User: The target is 5-oxoprolinase subunit PxpA, with this sequence: MAAIDINCDMGESFGNWQMGNDEAVMPYITSANIAGGYHAGDPHIMRETVELAAEHDVGIGVHPGLPDKMGFGRRKIDASPEEVRDYVVYQLGALTAFARRHGATVQHVKPHGAMYSMLSESPEHARAVMEGMLEVDDDLIYLATDMNIYEVAQDVDGLRAVFEGYVDLDYRADRSLIVEQTLEDRDPELVADRFVSIATEGVVEAANGEEISIPADSICIHGDNPNAVAVLEAIHDRVEKHEIDLVSLPEIV

The starting minibinder is: GGFMTFEEFERRLRKKEGISPDDNSEKLRDFFDFLRQRFDYNADDEEFKEFLFDIGQKLYRTNFGR

Co-folded model of the target and the binder:
Amino acid sequence: MAAIDINCDMGESFGNWQMGNDEAVMPYITSANIAGGYHAGDPHIMRETVELAAEHDVGIGVHPGLPDKMGFGRRKIDASPEEVRDYVVYQLGALTAFARRHGATVQHVKPHGAMYSMLSESPEHARAVMEGMLEVDDDLIYLATDMNIYEVAQDVDGLRAVFEGYVDLDYRADRSLIVEQTLEDRDPELVADRFVSIATEGVVEAANGEEISIPADSICIHGDNPNAVAVLEAIHDRVEKHEIDLVSLPEIV
Amino acid sequence: GGFMTFEEFERRLRKKEGISPDDNSEKLRDFFDFLRQRFDYNADDEEFKEFLFDIGQKLYRTNFGR
Repeated sequence: MAAIDINCDMGESFGNWQMGNDEAVMPYITSANIAGGYHAGDPHIMRETVELAAEHDVGIGVHPGLPDKMGFGRRKIDASPEEVRDYVVYQLGALTAFARRHGATVQHVKPHGAMYSMLSESPEHARAVMEGMLEVDDDLIYLATDMNIYEVAQDVDGLRAVFEGYVDLDYRADRSLIVEQTLEDRDPELVADRFVSIATEGVVEAANGEEISIPADSICIHGDNPNAVAVLEAIHDRVEKHEIDLVSLPEIV
Repeated sequence: GGFMTFEEFERRLRKKEGISPDDNSEKLRDFFDFLRQRFDYNADDEEFKEFLFDIGQKLYRTNFGR
């Protein structure tokens, strides 16, 4: 028996250009990482995405990025620990305002792109962001994409953190991810089998065939992949078969 | 490889997605203008241009029918 969260990046559209299919994906996930308008999305898309998440009882979190919409938040931008903290606090505050209109609260923070990389490489920047989010709401959960950031979070008093795993990307034996550049459909059954392995045993088979430890509390699904719904359907069939408990992040921490 | 112009980027994306070179609809022109702005903004970053190509395929499929 195992309890796990499914998270997905949401609200990453660009005005009239829709990224992925948030409406089709939302019924299958337990946490939404909603873009804060700096790297993708905008205030209107943010409001619509919050409404959609609230309608489906999906946990609402902010997916904050560096202020680089033209680079999708993927370019390294110099920022002091205080500046990146304030970028996060700003985007979190905006999301909180929309969530309150629907009687919802923001549950978590999962940084995007180059912001994530900055925090992964600099404990000082990571701590600043983590302390900043606690200043806004001391119940917020940090969704840590790698073990380095997860360990920094453990040293921040009062901060709850969860560790994230992936099933729609391959791992190397050293636990790094292999990022594919093509849109070829991933086999939904393979992805769902990986989901079960992580959720029930905390392990996955790396690309070289070696079993590695991925003790994830939450599993990310890339909702913008063409077959994302098929993948999520296969996962839900396995969840039922293996009696896995899909829960939101507050129930895991 | 070498430098890739936006003309080459667009041609390759059209070929990959089966978009006719003669398709010049207003929506498609707006779409490629959106991609051009980001391509030009990041012109010295080959890794970003490859990411942009991937994103462009995803955006095309979503916004022009799957």

Reply: All the structures and binding outcomes discussed here come from computational prediction, not from measurement.

User: The binder's Asn63, in helix 3, rests against the target's Trp17 and hydrogen-bonds to the backbone of its Gln18. Would you expect Asn63Phe to loosen the binder's hold?

Reply: Yes, the predicted hold is far looser, and the model cannot place the binder reliably. Phenylalanine's side chain cannot make that hydrogen bond, and its ring may be too bulky here. The starting design remains the baseline.

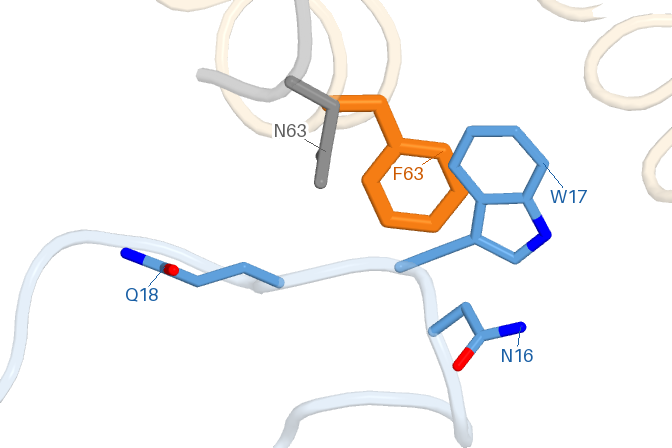
Asn63Phe, overlaid on the earlier pose near target Asn16, Trp17 and Gln18, with the old side chain gray, the new one orange and target residues blue. Throughout, dashed lines are the polar contacts of just the one model drawn; the text follows the consensus of the predictions, so the two can differ.

User: The binder's Phe34, in helix 2, contacts target Phe14 and Trp17, while its Phe48, in helix 3, lies against target Gly71. Would Phe34Tyr with Phe48Arg disrupt modelled binding?

Reply: Yes, modelled binding suffers. Tyr34 keeps the same partners, and Arg48 lies against target Arg74. Binder Tyr41 gains contacts with target Asp68 and Gly71, and binder Asp44 pairs with target Arg75. Repulsion between Arg48 and Arg74 may outweigh those gains, though the tyrosine could also contribute.

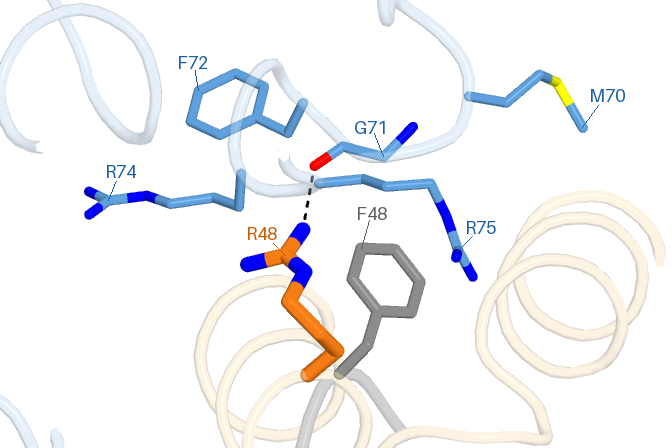
Phe48Arg beside target Gly71, Arg74 and Arg75.

User: The binder's Tyr41, in helix 2, has no stable target contact, and its Thr62, in helix 3, meets target Gln18 and Gly20. Should Tyr41Glu with Thr62Tyr be considered a predicted gain-of-binding variant?

Reply: No, it is predicted to lose a great deal of binding, and no dependable pose emerges. Tyrosine may be too large for threonine's place against the target loop, but its effect cannot be separated from that of Glu41.

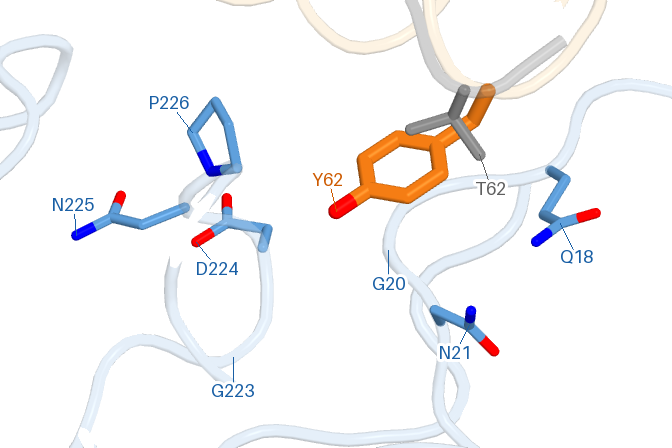
Thr62Tyr near target Gln18, Gly20 and Asp224.

User: In the binder's helix 3, Phe51 leans on target Phe72 and Arg74, and Thr62 on target Gln18 and Gly20. For predicted binding, is Phe51Ile with Thr62Ile an upgrade or a downgrade?

Reply: A downgrade. Ile51 only grazes Arg74, while Ile62 keeps Gly20 and trades Gln18 for target Asp224. New contacts from binder Asn42 to target Arg75 and binder Asp54 to target Leu183 do not compensate. Losing the broad aromatic face at 51 is a plausible cause, though Ile62 may share the blame.

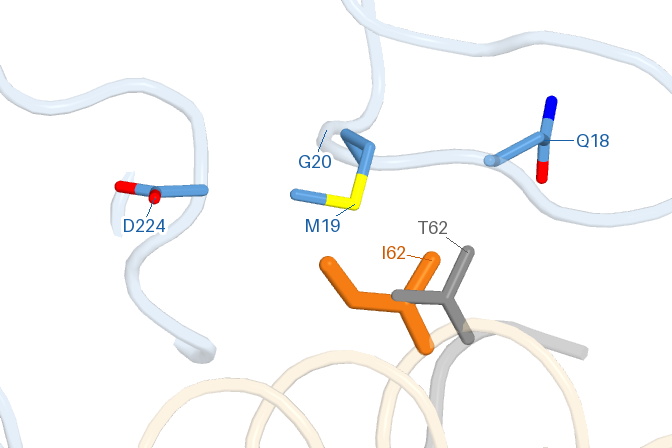
Thr62Ile among target Gln18, Met19, Gly20 and Asp224.

User: The binder's Asp54 brushes target Gln181 and Leu183. Its Lys58, a turn further along helix 3, contacts target Leu183, forms a salt bridge with Asp224 and hydrogen-bonds to Asn225. Would you expect Asp54Asn with Lys58Glu to loosen the hold?

Reply: Yes, the computed hold is much weaker, and the binder's position becomes uncertain. Glutamate puts a negative charge where lysine paired with Asp224, probably turning attraction into repulsion. Asn54 is not tested alone.

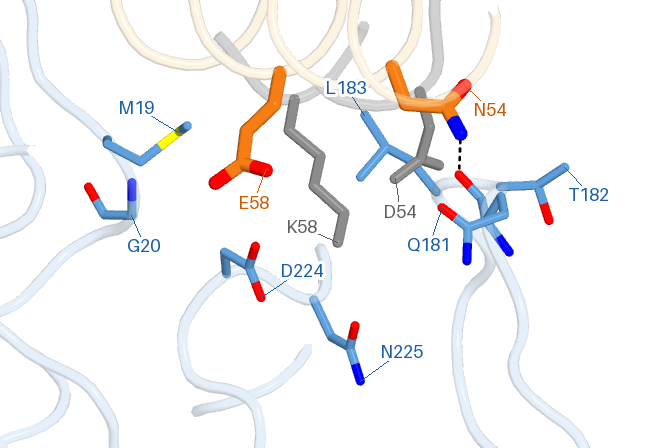
Lys58Glu and Asp54Asn near target Gln181, Leu183, Asp224 and Asn225.

User: Also in helix 3, the binder's Glu50 makes no lasting target contact, while its Gln57 lies against target Leu183. Would Glu50Asp with Gln57Lys disrupt predicted binding?

Reply: Yes, predicted binding is weaker. Neither new residue holds a contact with the target. The lost packing on Leu183 may matter, and aspartate is also less suited to a helix than glutamate.

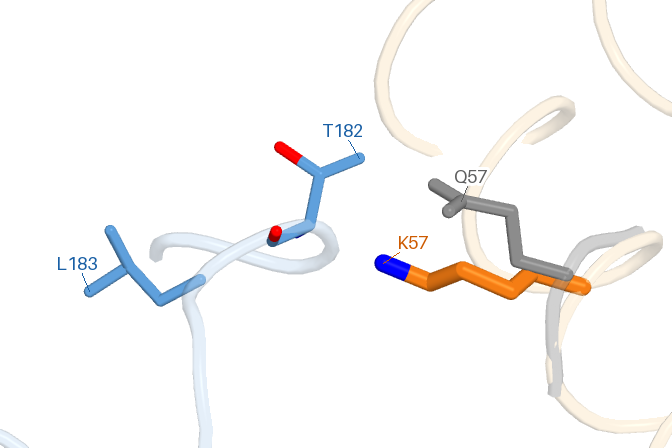
Gln57Lys near target Thr182 and Leu183.

User: Now pair Glu50Asp, at that non-contacting position, with Lys58Ile, which replaces the binder's link to target Leu183, Asp224 and Asn225. Should this count as a predicted gain of binding?

Reply: No, it loses binding in the prediction and has no trustworthy pose. Isoleucine could suit a leucine neighbour, but it supplies neither a salt bridge nor a side-chain hydrogen bond. That seems the likelier cause, although Asp50 may contribute.

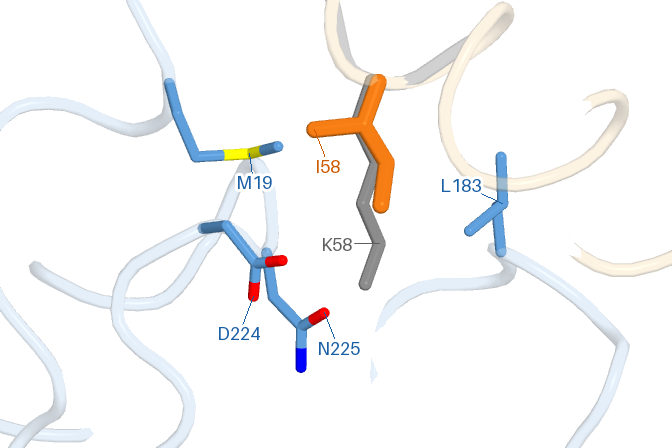
Lys58Ile near target Leu183, Asp224 and Asn225.

User: The binder's Asp30, in helix 2, skims target Trp17, and its Phe64, at the end of helix 3, sits against the same ring. In the model, is Asp30Leu with Phe64Leu an upgrade or a downgrade?

Reply: A downgrade for modelled binding. Both leucines make only glancing contact with Trp17. Position 30 thus gains little, while position 64 gives up aromatic packing, which suggests that being hydrophobic is not enough without the right shape and reach.

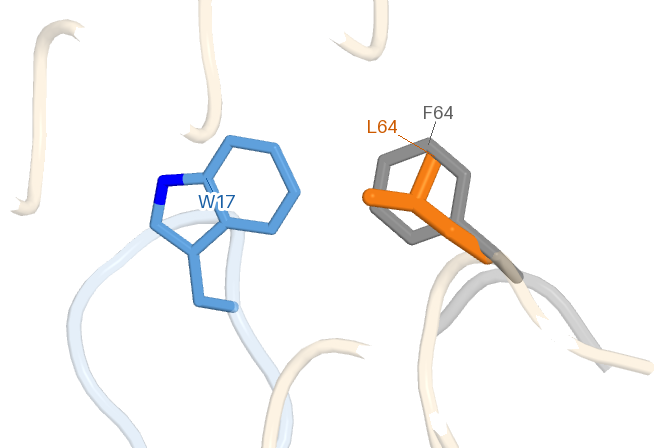
Phe64Leu beside target Trp17.

User: The binder's Arg38, in helix 2, lightly touches target Lys69 and Met70, and its Lys58 engages target Leu183, Asp224 and Asn225. Would you expect Arg38Lys with Lys58Met to loosen the hold?

Reply: Yes, the expected hold is far looser, with no reliable placement. Position 38 keeps its charge, so suspicion falls mainly on Met58, which resembles lysine in shape but lacks the charged tip that pairs with Asp224.

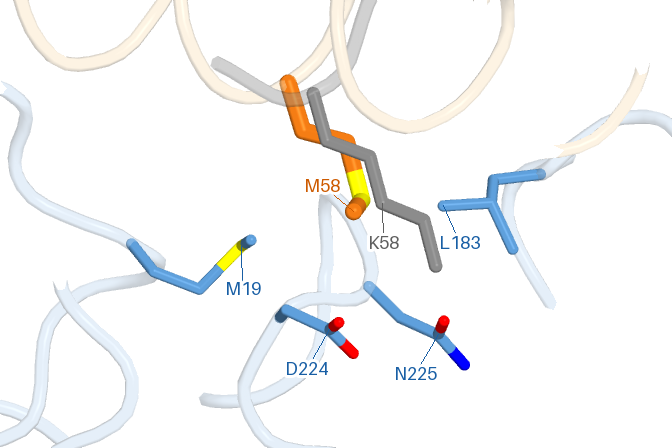
Lys58Met near target Leu183, Asp224 and Asn225.

User: The binder's Leu52, in helix 3, has no consistent contact with the target. Would Leu52Lys disrupt computed binding?

Reply: Yes, computed binding declines. Lys52 makes no steady contact either. Binder Asp45 now meets target Arg75, but binder Phe64 loses its packing on target Trp17. The effect looks indirect: the leucine may support the helical bundle that positions the interface residues.

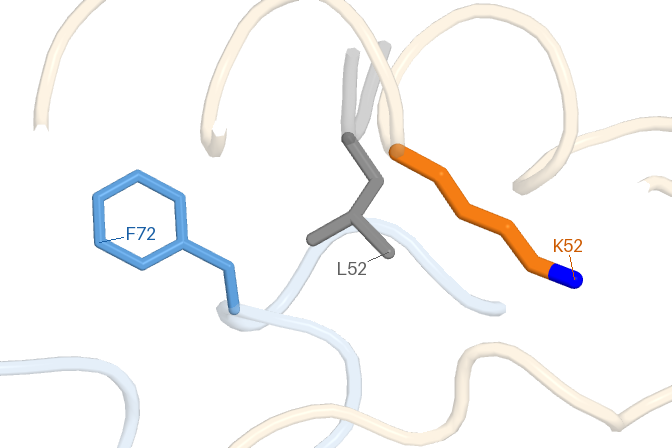
Leu52Lys with target Phe72.

User: The binder's Arg38 grazes target Lys69 and Met70, and its Gln57 rests on target Leu183. Should Arg38Glu with Gln57Met be considered a predicted gain-of-binding variant?

Reply: No, predicted binding falls. Glu38 settles against Met70, and binder Tyr41 gains hydrogen bonds to target Asp68 and Arg75, but Met57 loses Leu183. Both replacements for Gln57 give up that contact, hinting that glutamine fits best, though neither is tested alone.

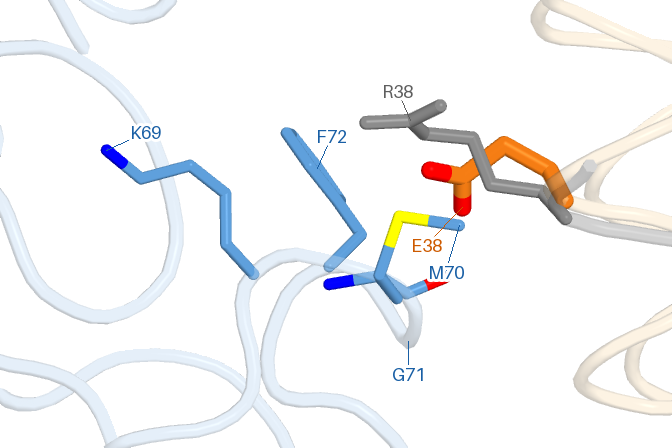
Arg38Glu near target Lys69, Met70, Gly71 and Phe72.

User: Take Arg38Glu again, at the binder's light contact with target Lys69 and Met70, and add Leu52Ile, which replaces a residue with no steady target contact. Is that a predicted upgrade or downgrade?

Reply: A large predicted downgrade, with no settled pose. The contacts do not explain its size. Isoleucine branches close to the backbone and might disturb the binder's own packing, but Glu38 could be responsible too.

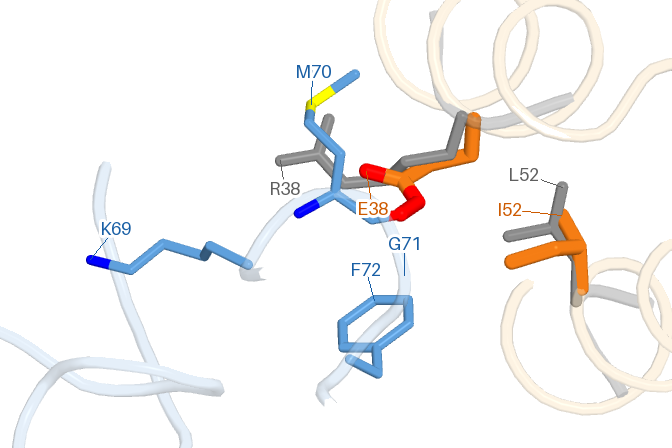
Arg38Glu and Leu52Ile with target Lys69, Met70, Gly71 and Phe72.

User: The binder's Leu59, in helix 3, nestles against target Trp17 and Met19. Would you expect Leu59Met to loosen the hold?

Reply: No, it tightens the predicted hold. Met59 keeps both partners and also reaches target Phe14. Its longer, unbranched side chain probably adapts better to this hydrophobic patch. As the only change, it earns the credit, and this variant becomes the baseline.

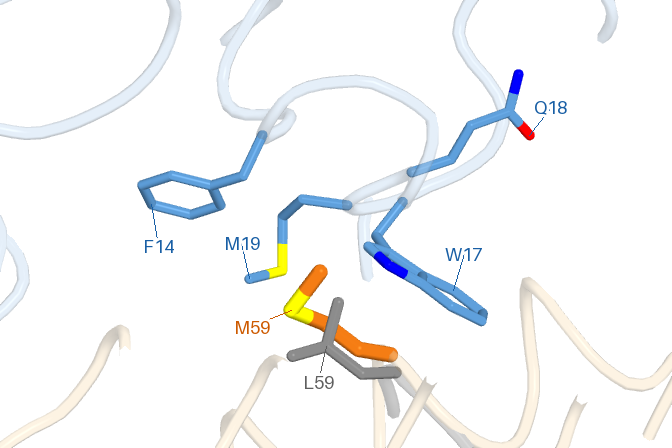
Leu59Met among target Phe14, Trp17, Gln18 and Met19.

User: With Met59 in place, the binder's Asn63 contacts target Trp17 and Gln18 and still hydrogen-bonds to the Gln18 backbone. Would Asn63Phe disrupt modelled binding here?

Reply: Yes, modelled binding is severely disrupted, and the pose is again unreliable. The same result in both backgrounds suggests that this position needs a compact polar side chain able to bond to the target backbone.

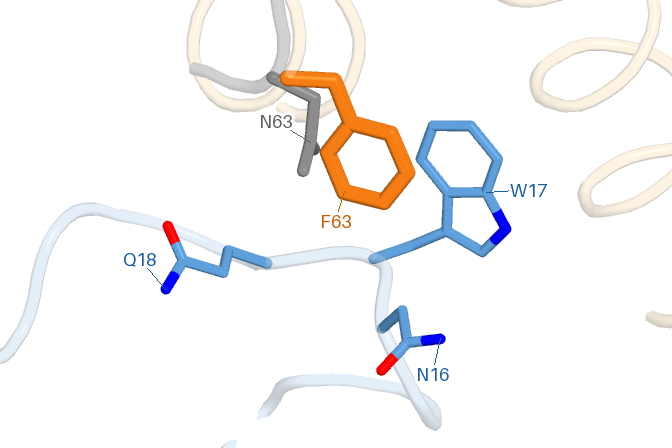
Asn63Phe, overlaid on the earlier pose beside target Asn16, Trp17 and Gln18.

User: In this baseline, the binder's Asp40, in helix 2, touches target Met70, shares a backbone hydrogen bond with it and forms a salt bridge with target Arg75. Binder Phe48 contacts target Gly71 and Arg75. Should Asp40Glu with Phe48Glu count as a predicted gain of binding?

Reply: Yes, it gains predicted binding, and both changes join Met59 in the baseline. Glu40 has no steady target contact, but Glu48 forms a salt bridge with target Arg74. Binder Tyr41 packs against and hydrogen-bonds to target Asp68, while binder Arg38 moves from target Phe14 and the like-charged Lys69 to Met70. Better charge matching is a plausible reason, consistent with the poorer Arg48 variant, though neither change is isolated.

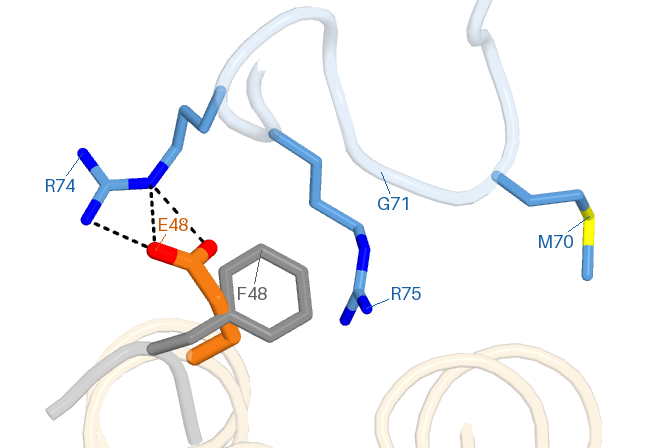
Phe48Glu near target Gly71, Arg74 and Arg75.

User: The binder's Glu17, in helix 1, makes no stable target contact, and its Ile55, in helix 3, lies against target Met19. For predicted binding, is Glu17Met with Ile55Met an upgrade or a downgrade?

Reply: An upgrade, so both changes enter the baseline. Binder Met17 still has no steady target contact, and Met55 keeps the same partner, so the contacts leave the gain unexplained. Methionine might fit Met19 more comfortably, or either change might stabilize the binder.

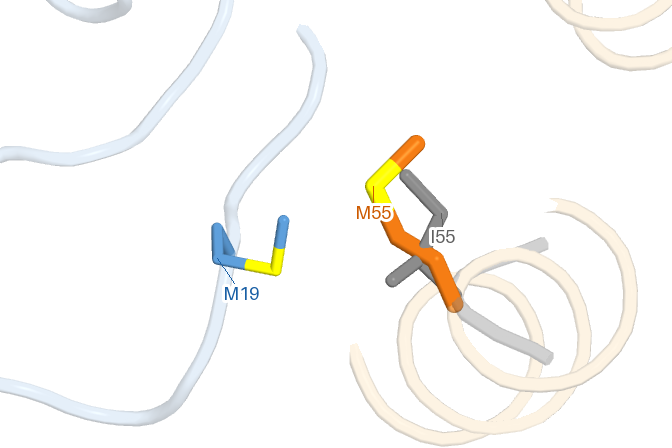
Ile55Met beside target Met19.

User: The binder's Arg38 now rests on target Met70, and its Met55 on target Met19. Would you expect Arg38Leu with Met55Ile to loosen the hold?

Reply: Yes, the modelled hold loosens. Both residues keep their partners, and binder Asn42 gains a hydrogen bond to the Met70 backbone, so the contacts offer no clear cause. The result fits a preference for methionine at 55, but Leu38 confounds the comparison.

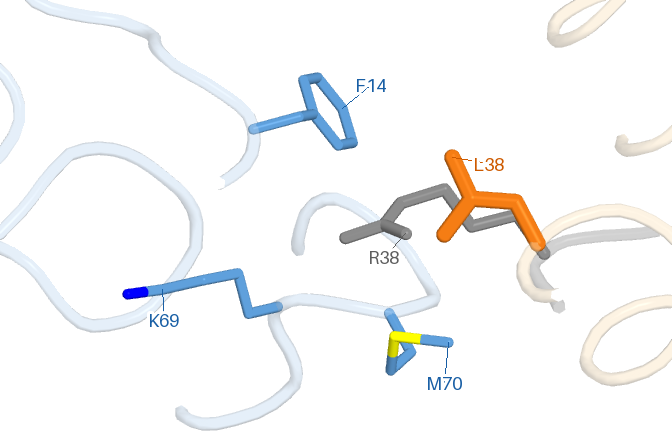
Arg38Leu near target Phe14, Lys69 and Met70.

User: The binder's Tyr41 now hydrogen-bonds to target Asp68 and lies against it, Met70, Gly71 and Arg75. Binder Lys58 still engages target Leu183, Asp224 and Asn225. Would Tyr41Leu with Lys58Leu disrupt predicted binding?

Reply: Yes, predicted binding drops sharply, and no convincing pose remains. Leucine cannot reproduce the polar bonds of either side chain, so the variant probably loses an anchor on each of two target loops.

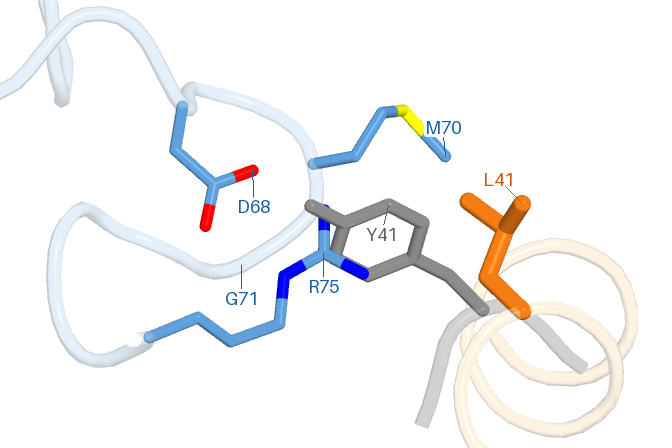
Tyr41Leu near target Asp68, Met70, Gly71 and Arg75.

User: Which design comes out best, and what does this target want from a binder?

Reply: The best design carries Glu17Met, Asp40Glu, Phe48Glu, Ile55Met and Leu59Met. Its predicted binding is far better than the starting design's, and its interface is modelled with confidence.

Its sequence is: GGFMTFEEFERRLRKKMGISPDDNSEKLRDFFDFLRQRFEYNADDEEEKEFLFDMGQKMYRTNFGR

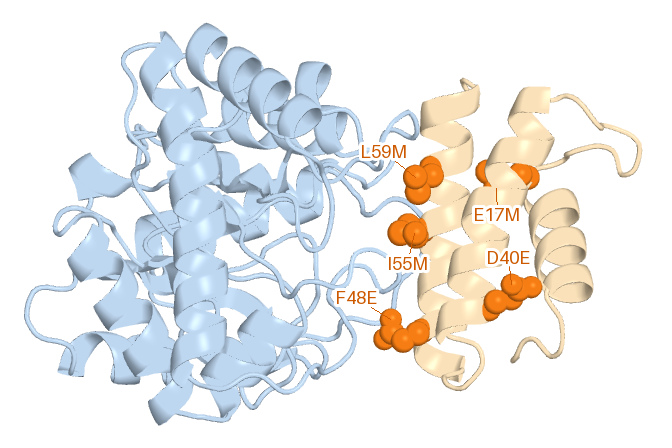
The whole final complex, with the target pale blue, the binder pale orange and side chains that differ from the start shown as orange spheres.

The predictions favor hydrophobic cover for the target's Phe14, Trp17 and Met19. Binder Phe31, Phe34 and Phe64 supply aromatic rings, with flexible methionines at 55 and 59. Met59 has the clearest support as an improvement, although its Phe14 contact does not persist in the final model.

Around that patch, they favor matched polar groups. Binder Asn63 bonds to the backbone of target Gln18, and binder Lys58 to target Asp224 and Asn225. Every variant replacing either loses its reliable pose, though Lys58 is never changed alone. Along the target loop from Asp68 to Arg75, the preferred design uses Tyr41 to bond to Asp68, Phe51 to cover Phe72 and Arg74, and the acidic Glu48 and Asp44 to pair with Arg74 and Arg75.

The predictions argue against phenylalanine at binder position 63, lysine at 52 and losing the positive charge at 58. More tentatively, they disfavor a positive charge at 48, larger side chains at 62, aliphatic replacements for the rings at 51 and 64, and giving up Gln57's contact with target Leu183.